Interviewer: The target is an NB-ARC domain-containing protein from Triticum, a wheat genus.
Target sequence: MQTGKDVNNGIMVVAIVGVGGIGKTTLAQKVFNGEAIQGEFSKKIWLSINQNFSDVDLLRRAIIEAGGDAQPPESAKTSLHETLKNTLIDHKTFLVMDDVWNHRAWDDVLKLPLVNAAASGSRVLVTTRDEGVARGVKAIWPYHHVDTLAAEDAWSLLKKQYYVIKRNVRMLPN
Starting binder sequence: MSLKEVKEKLDRLIDRFDELEPIIDDLMKKGMDKSVYQELMIEAQEIYIDLQVLYGRAREIIAAQ

This is the structural model for those sequences.
Amino acid sequence: MQTGKDVNNGIMVVAIVGVGGIGKTTLAQKVFNGEAIQGEFSKKIWLSINQNFSDVDLLRRAIIEAGGDAQPPESAKTSLHETLKNTLIDHKTFLVMDDVWNHRAWDDVLKLPLVNAAASGSRVLVTTRDEGVARGVKAIWPYHHVDTLAAEDAWSLLKKQYYVIKRNVRMLPN
Amino acid sequence: MSLKEVKEKLDRLIDRFDELEPIIDDLMKKGMDKSVYQELMIEAQEIYIDLQVLYGRAREIIAAQ
Repeated sequence: MQTGKDVNNGIMVVAIVGVGGIGKTTLAQKVFNGEAIQGEFSKKIWLSINQNFSDVDLLRRAIIEAGGDAQPPESAKTSLHETLKNTLIDHKTFLVMDDVWNHRAWDDVLKLPLVNAAASGSRVLVTTRDEGVARGVKAIWPYHHVDTLAAEDAWSLLKKQYYVIKRNVRMLPN
Repeated sequence: MSLKEVKEKLDRLIDRFDELEPIIDDLMKKGMDKSVYQELMIEAQEIYIDLQVLYGRAREIIAAQ
């Protein structure tokens, strides 16, 4: 169940947590390219994060992925922030941050431009190996775990979580 | 996307999960190797994430009205 608190200024962050391997990235790719969200978001951004990311480089890549003009590598962080904000203004944006090692990528680099520009209903999907990162970006609980449980336990947990959201969907007004 | 359109997508996702559930349950009960149901499990996981995203959207549309 999602809390009613004003977390991430109303931008819902969903987390996929799992140790190494390809399961979390594969799942994020299926969601990103999938039909279910087609037509819901006017901007879709995929950012592969590494442990030692540069703020400037991350912002420059985000601008390109959002459909903005390539920025010089020597661009100031504040200029890139404004350019990203302007590129995203009034667009409902789906952002994937893949393989996040440190919540700083969200909190210090991408959150403000997205919050200050993107339309209501924008969403972030984070993949990470570290549950502490999911907690740090204030992703909605419960997090989706891959490759951390035996298959039977993973399935039992997924079904339990599914039944909760199924019930919630059925309670939506007509 | 309208509330009606979001709800239709939610319903289709639920229908598909409900279709997958007994199939995955049966394969696991029979002790089949993970490789037999792995793609079905991935699809079920994708459905769950899609439900989270779209359910959040439906709530926002309702709150805006």
Every structure and every binding outcome we discuss is the output of a structure prediction model; nothing has been measured.
The first variant is L51R. Binder L51 is in helix 2 and touches target Y162 and I165. After L51R, how well does the binder bind?

Designer: Probably less well than before, by the prediction. R51 still reaches I165 but loses Y162. A likely reason is that a charged side chain suits this largely nonpolar spot poorly. The starting design remains the incumbent.

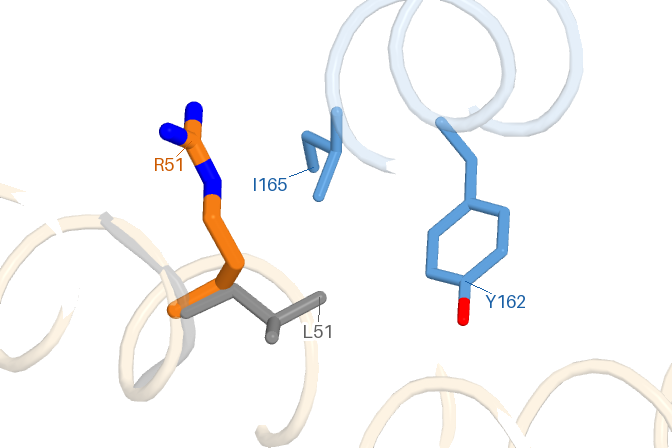
L51R on the binder, with the old side chain in gray, the new one in orange and target residues Y162 and I165 in blue. Each close-up shows one of several predicted models, with close polar atoms joined by dashes; the description keeps to bonds found in a majority of the models.

Interviewer: Next is I24V, in helix 1, where binder I24 rests against target W155. Does it improve complementarity at the interface?

Designer: No, predicted binding is unchanged. V24 keeps the contact with W155. Valine is smaller but just as nonpolar, which may be why little changes. The incumbent stays.

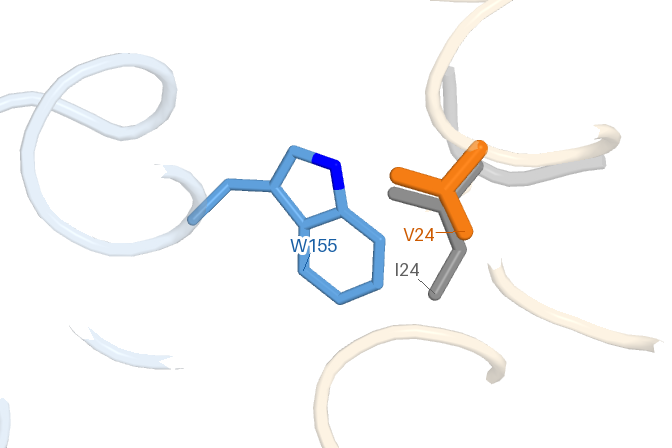
I24V on the binder, beside target residue W155.

Interviewer: Now I49M. Binder I49, in helix 2, touches target V31 and H144. Were the variant built, would it beat the incumbent?

Designer: Most likely, yes, according to the prediction. M49 keeps both neighbors and adds I16 and L27. The longer nonpolar side chain probably reaches further into a greasy pocket. I49M is carried forward.

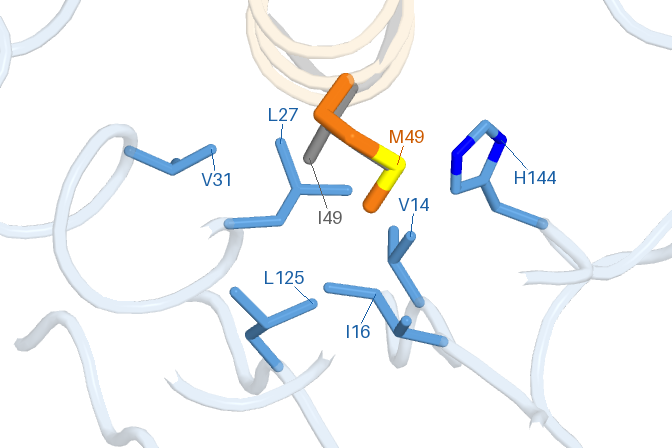
I49M on the binder, with target residues V14, I16, L27, V31, L125 and H144.

Interviewer: On that new incumbent, D50Q. Binder D50 neighbors target A36 from helix 2. How well does the variant bind?

Designer: Probably less well than before, the model suggests. Q50 still meets A36, and nearby Q52 and V53 even pick up contacts with I165 and I37. The contacts don't explain the drop. The incumbent keeps D50.

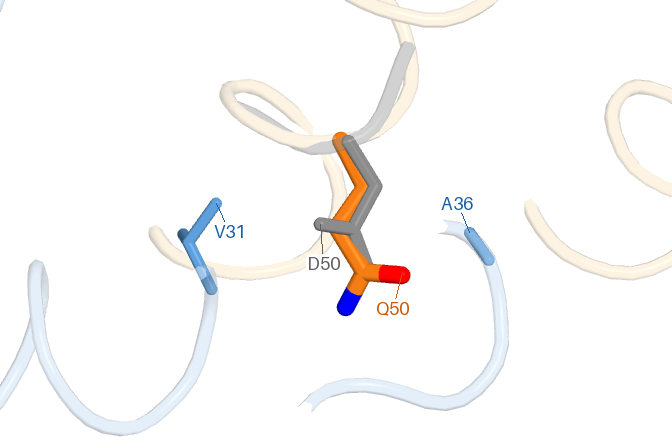
D50Q on the binder, near target residues V31 and A36.

Interviewer: Back to position 51 with L51I. Binder L51 touches target Y162 and I165. Does the substitution improve complementarity?

Designer: No, binding is predicted to be unchanged. I51 touches the same two residues. Leucine and isoleucine are equally nonpolar and similar in size, so a near tie is unsurprising. L51 stays in the incumbent.

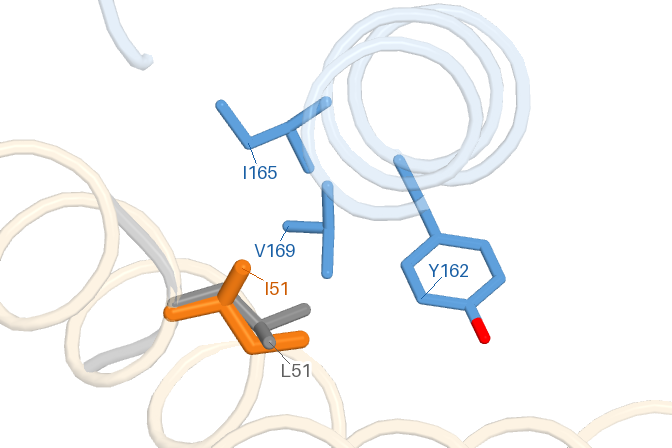
L51I on the binder, with target residues Y162, I165 and V169.

Interviewer: Then E46A, also in helix 2. Binder E46 lies against target K30. Would this variant outdo the incumbent?

Designer: Most likely, yes, as modelled. A46 still touches K30, while neighboring I42 gains L27 and M49 gains L125. Removing a charge beside this nonpolar region may help, even though glutamate's charge is opposite to lysine's. E46A joins I49M in the incumbent.

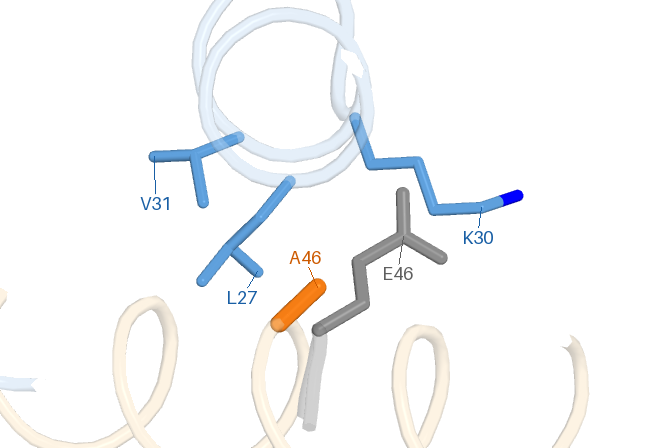
E46A on the binder, near target residues L27, K30 and V31.

Interviewer: With both in place, I24M. Binder I24 still sits against target W155. How well does the variant bind?

Designer: Probably less well than before, on the model's reckoning. M24 holds on to W155, and binder M41 gains A154 and L158, but I42 loses L27 and M49 loses L125. Those distant losses fit the result without proving its cause. The incumbent is unchanged.

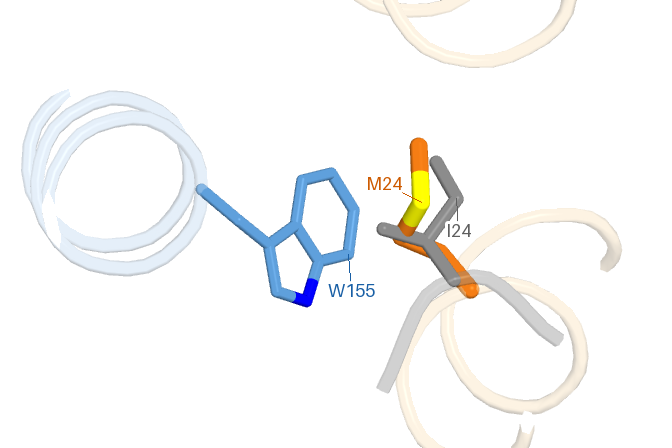
I24M on the binder, beside target residue W155.

Interviewer: And I24L, replacing that same contact with W155? Does it improve complementarity?

Designer: No, predicted binding worsens. L24 also keeps W155. Leucine has as many carbons as isoleucine, so bulk alone is an unlikely explanation; the shape of the side chain may matter. I24 remains.

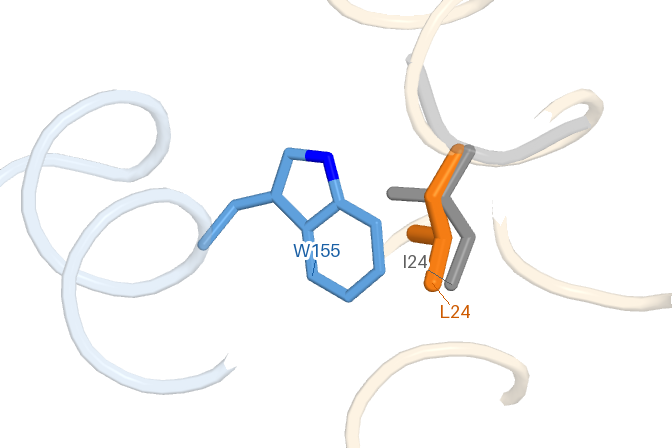
I24L on the binder, beside target residue W155.

Interviewer: Next, Q52K. In the incumbent, helix 2 residue Q52 hydrogen-bonds to target H144 and touches I165. Would the variant beat it?

Designer: Probably not; it is predicted to fall far short. K52 touches I140 and I165 and hydrogen-bonds to the backbone of P142, but the bond to H144 is gone. Placing a positive charge beside two isoleucines is a plausible cost. The incumbent keeps Q52.

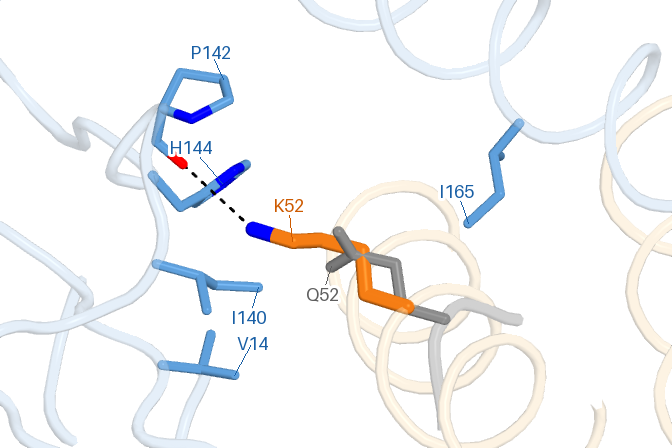
Q52K on the binder, with target residues V14, I140, P142, H144 and I165.

Interviewer: D50Q comes up again, now with I49M and E46A both present. D50 still touches target A36. How well does this binder bind?

Designer: Probably better than before, in the model's view. Q50 now touches V31 and I37. Glutamine is longer and uncharged, which may suit this mixed surface. The same substitution looked worse before E46A was in place, so its value seems to depend on its surroundings. D50Q is carried forward.

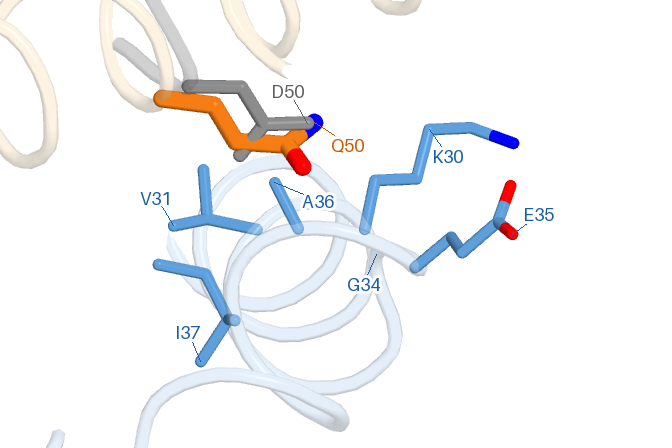
D50Q on the binder carrying I49M and E46A, with target residues K30, V31, G34, E35, A36 and I37.

Interviewer: Now Y48W, in the middle of helix 2. Binder Y48 touches target H144, L158, Q161, Y162 and I165. Does tryptophan improve complementarity?

Designer: No, binding worsens in the prediction. W48 keeps four of those neighbors and loses I165, while M49 loses L125. Both side chains are aromatic, so the larger ring system may simply fit less well here. Y48 stays in the incumbent.

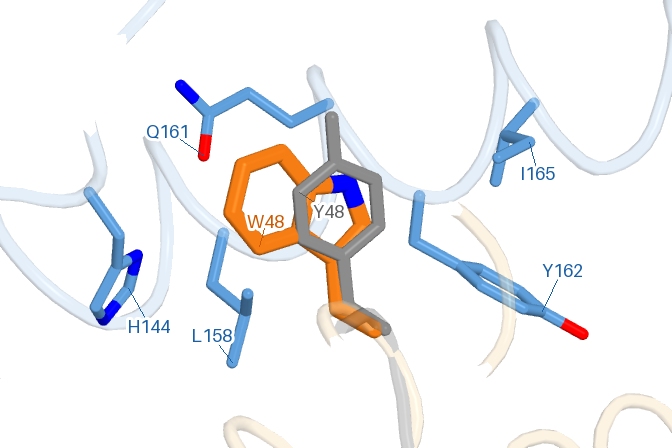
Y48W on the binder, with target residues H144, L158, Q161, Y162 and I165.

Interviewer: D25Y moves us to helix 1. Binder D25 hydrogen-bonds to target W155 and forms a salt bridge with K159. If built, would the variant beat the incumbent?

Designer: Probably not; the two are predicted to be even. Y25 makes no lasting contact with the target. Losing both polar links at so little cost suggests they contribute modestly, perhaps because they lie near water. The incumbent keeps D25.

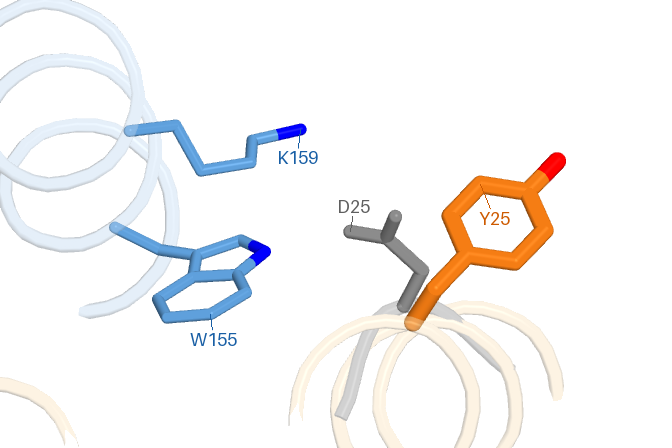
D25Y on the binder, near target residues W155 and K159.

Interviewer: Next, I42E in helix 2, where binder I42 touches target T26, L27 and K30. How well does it bind?

Designer: Probably much less well than before, by the model's estimate. E42 keeps only K30. Even with a lysine of opposite charge nearby, a charged side chain seems a poor replacement for a nonpolar one beside L27. I42 stays.

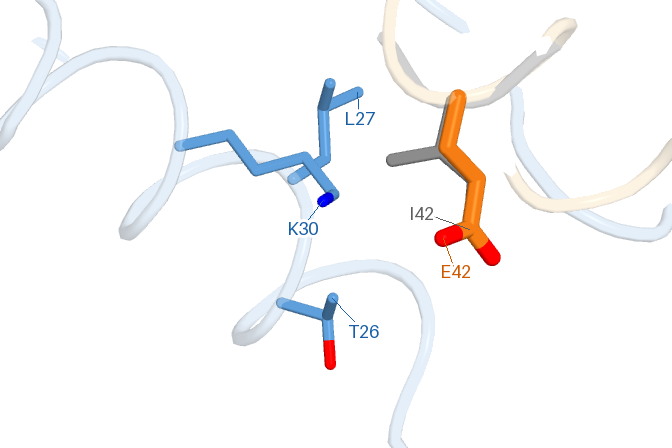
I42E on the binder, with target residues T26, L27 and K30.

Interviewer: M49E revisits a residue already changed. Binder M49 now touches target I16, L27, V31, L125 and H144. Does glutamate improve complementarity?

Designer: No, predicted binding worsens by a wide margin. E49 hydrogen-bonds to H144 and still touches V31, but loses I16, L27 and L125. One polar bond probably can't repay placing a charge in a greasy pocket. The incumbent keeps M49.

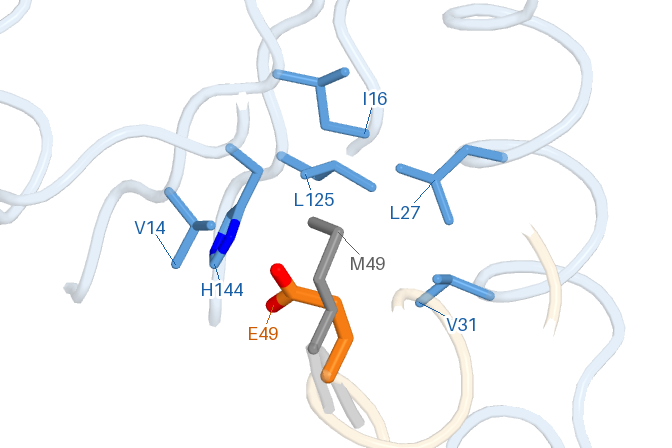
M49E on the binder, with target residues V14, I16, L27, V31, L125 and H144.

Interviewer: L10I, in helix 1: binder L10 touches target V169. Would the variant beat the incumbent?

Designer: Most likely, yes, the prediction says. I10 touches V169 just as leucine did. Nearby, K9 gains a salt bridge with target E35, while I14 loses Y162 and V169. With gains and losses mixed, the contacts don't settle why it improves. L10I is carried forward.

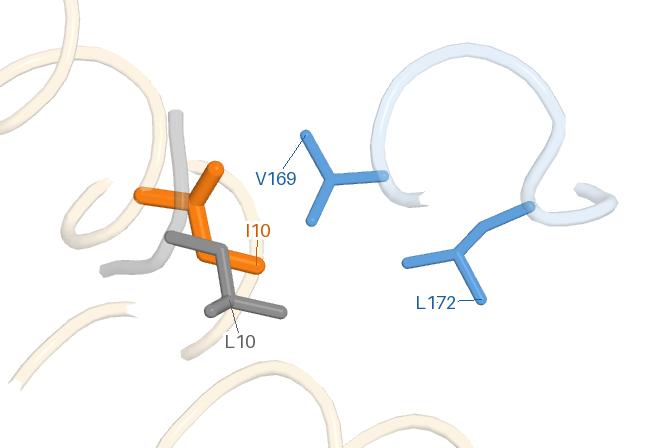
L10I on the binder, near target residues V169 and L172.

Interviewer: From there, I10T, at the same contact with V169. How well does the variant bind?

Designer: Probably about as well as before, as computed. T10 still touches V169. Threonine is more polar, so this spot appears not to demand a fully greasy side chain. The incumbent keeps I10.

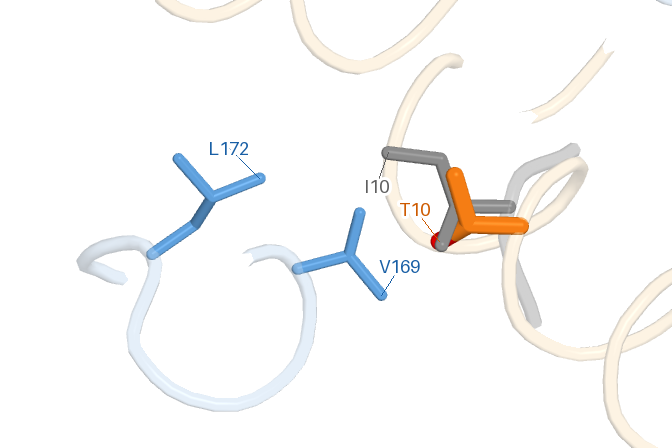
I10T on the binder, near target residues V169 and L172.

Interviewer: I24V returns on the updated incumbent, with I24 still against target W155. Does it improve complementarity this time?

Designer: No, binding is again predicted to be unchanged. V24 retains W155 and nothing else shifts. Isoleucine and valine both branch right beside the backbone, unlike leucine and methionine, which may be the shape this position prefers. The incumbent stands.

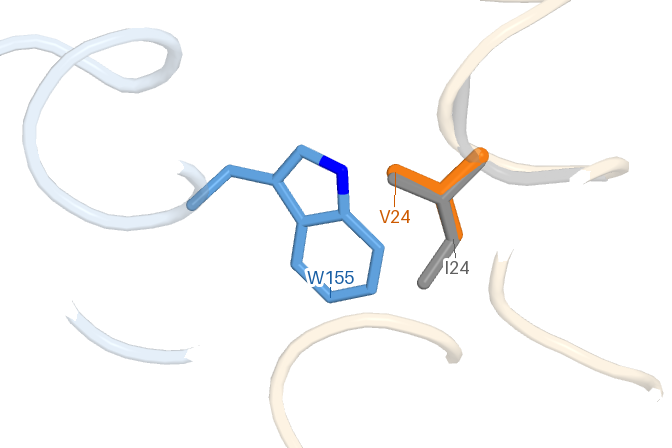
I24V on the binder carrying L10I, beside target residue W155.

Interviewer: M1R, at the loop that begins the binder. M1 touches target E40. Would the variant beat the incumbent?

Designer: Probably not; the model has them even. R1 settles on no target residue, despite its charge being opposite to E40's. Instead, binder K9 switches its salt bridge from E35 to E40. One charge pair replacing another may explain the tie. M1 stays.

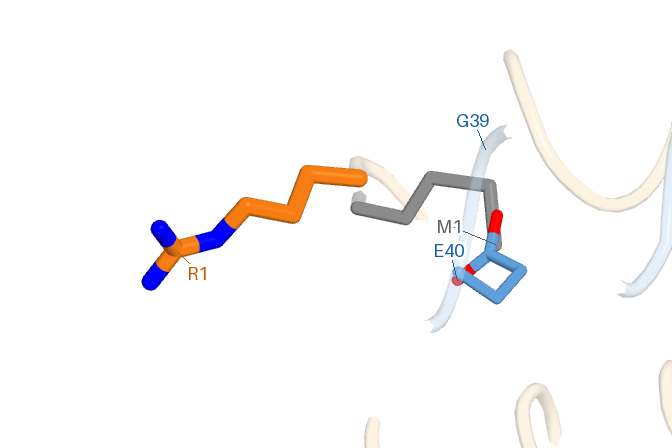
M1R on the binder, near target residues G39 and E40.

Interviewer: And E21N, in helix 1? Binder E21 touches target W155, K159 and Y163, with a hydrogen bond to Y163. How well does the variant bind?

Designer: Probably about as well as before, the prediction indicates. N21 keeps W155 and the hydrogen bond to Y163, but no longer touches K159. The retained polar link may be enough to hold things level. The incumbent keeps E21.

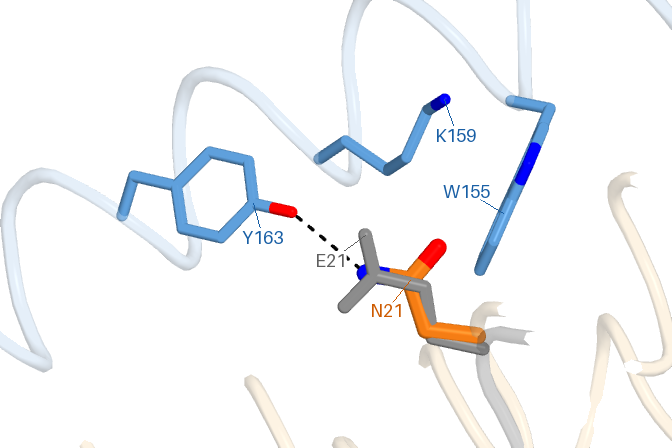
E21N on the binder, with target residues W155, K159 and Y163.

Interviewer: So which design finishes on top?

Designer: The one combining L10I, E46A, I49M and D50Q, predicted to bind far better than the start. In its modelled complex, Q50 hydrogen-bonds to the backbone of target E35 and A36.
Final binder sequence: MSLKEVKEKIDRLIDRFDELEPIIDDLMKKGMDKSVYQELMIEAQAIYMQLQVLYGRAREIIAAQ

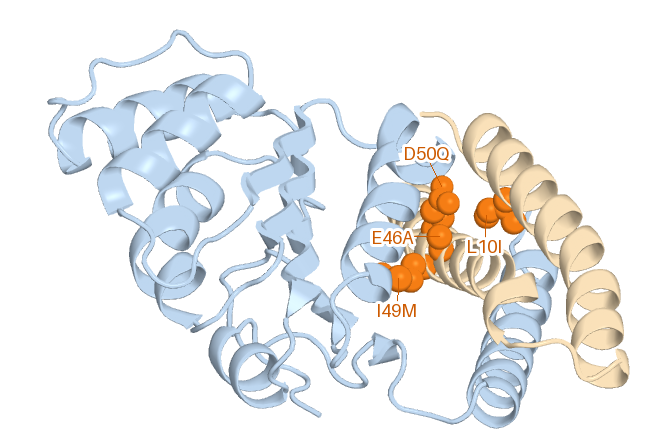
The whole final complex, with the target in pale blue, the binder in pale orange and the side chains that differ from the start as orange spheres.

Interviewer: What does this target want from a binder?

Designer: The predictions favor a greasy center on helix 2. Positions 42 and 49 face target residues such as L27, and want nonpolar side chains; methionine at 49 looks better than isoleucine, and glutamate is strongly disfavored at both. Position 51, against Y162 and I165, accepts leucine or isoleucine but not arginine.

Around that center, the needs are more specific. Position 48 favors tyrosine over tryptophan, and 52 favors neutral glutamine over lysine. At 46, small alanine beats glutamate beside K30. Glutamine at 50 helps only in the later context, so treat it as conditional.

On helix 1, position 24 favors isoleucine or valine against W155, over leucine or methionine. Position 10 favors isoleucine over leucine, with threonine level with isoleucine, though the contacts don't say why.

Positions 1, 21 and 25 tolerate the changes tried, so their charge pairs and polar contacts look less decisive. Above all, avoid putting charge into the nonpolar center, even when it gains a hydrogen bond there.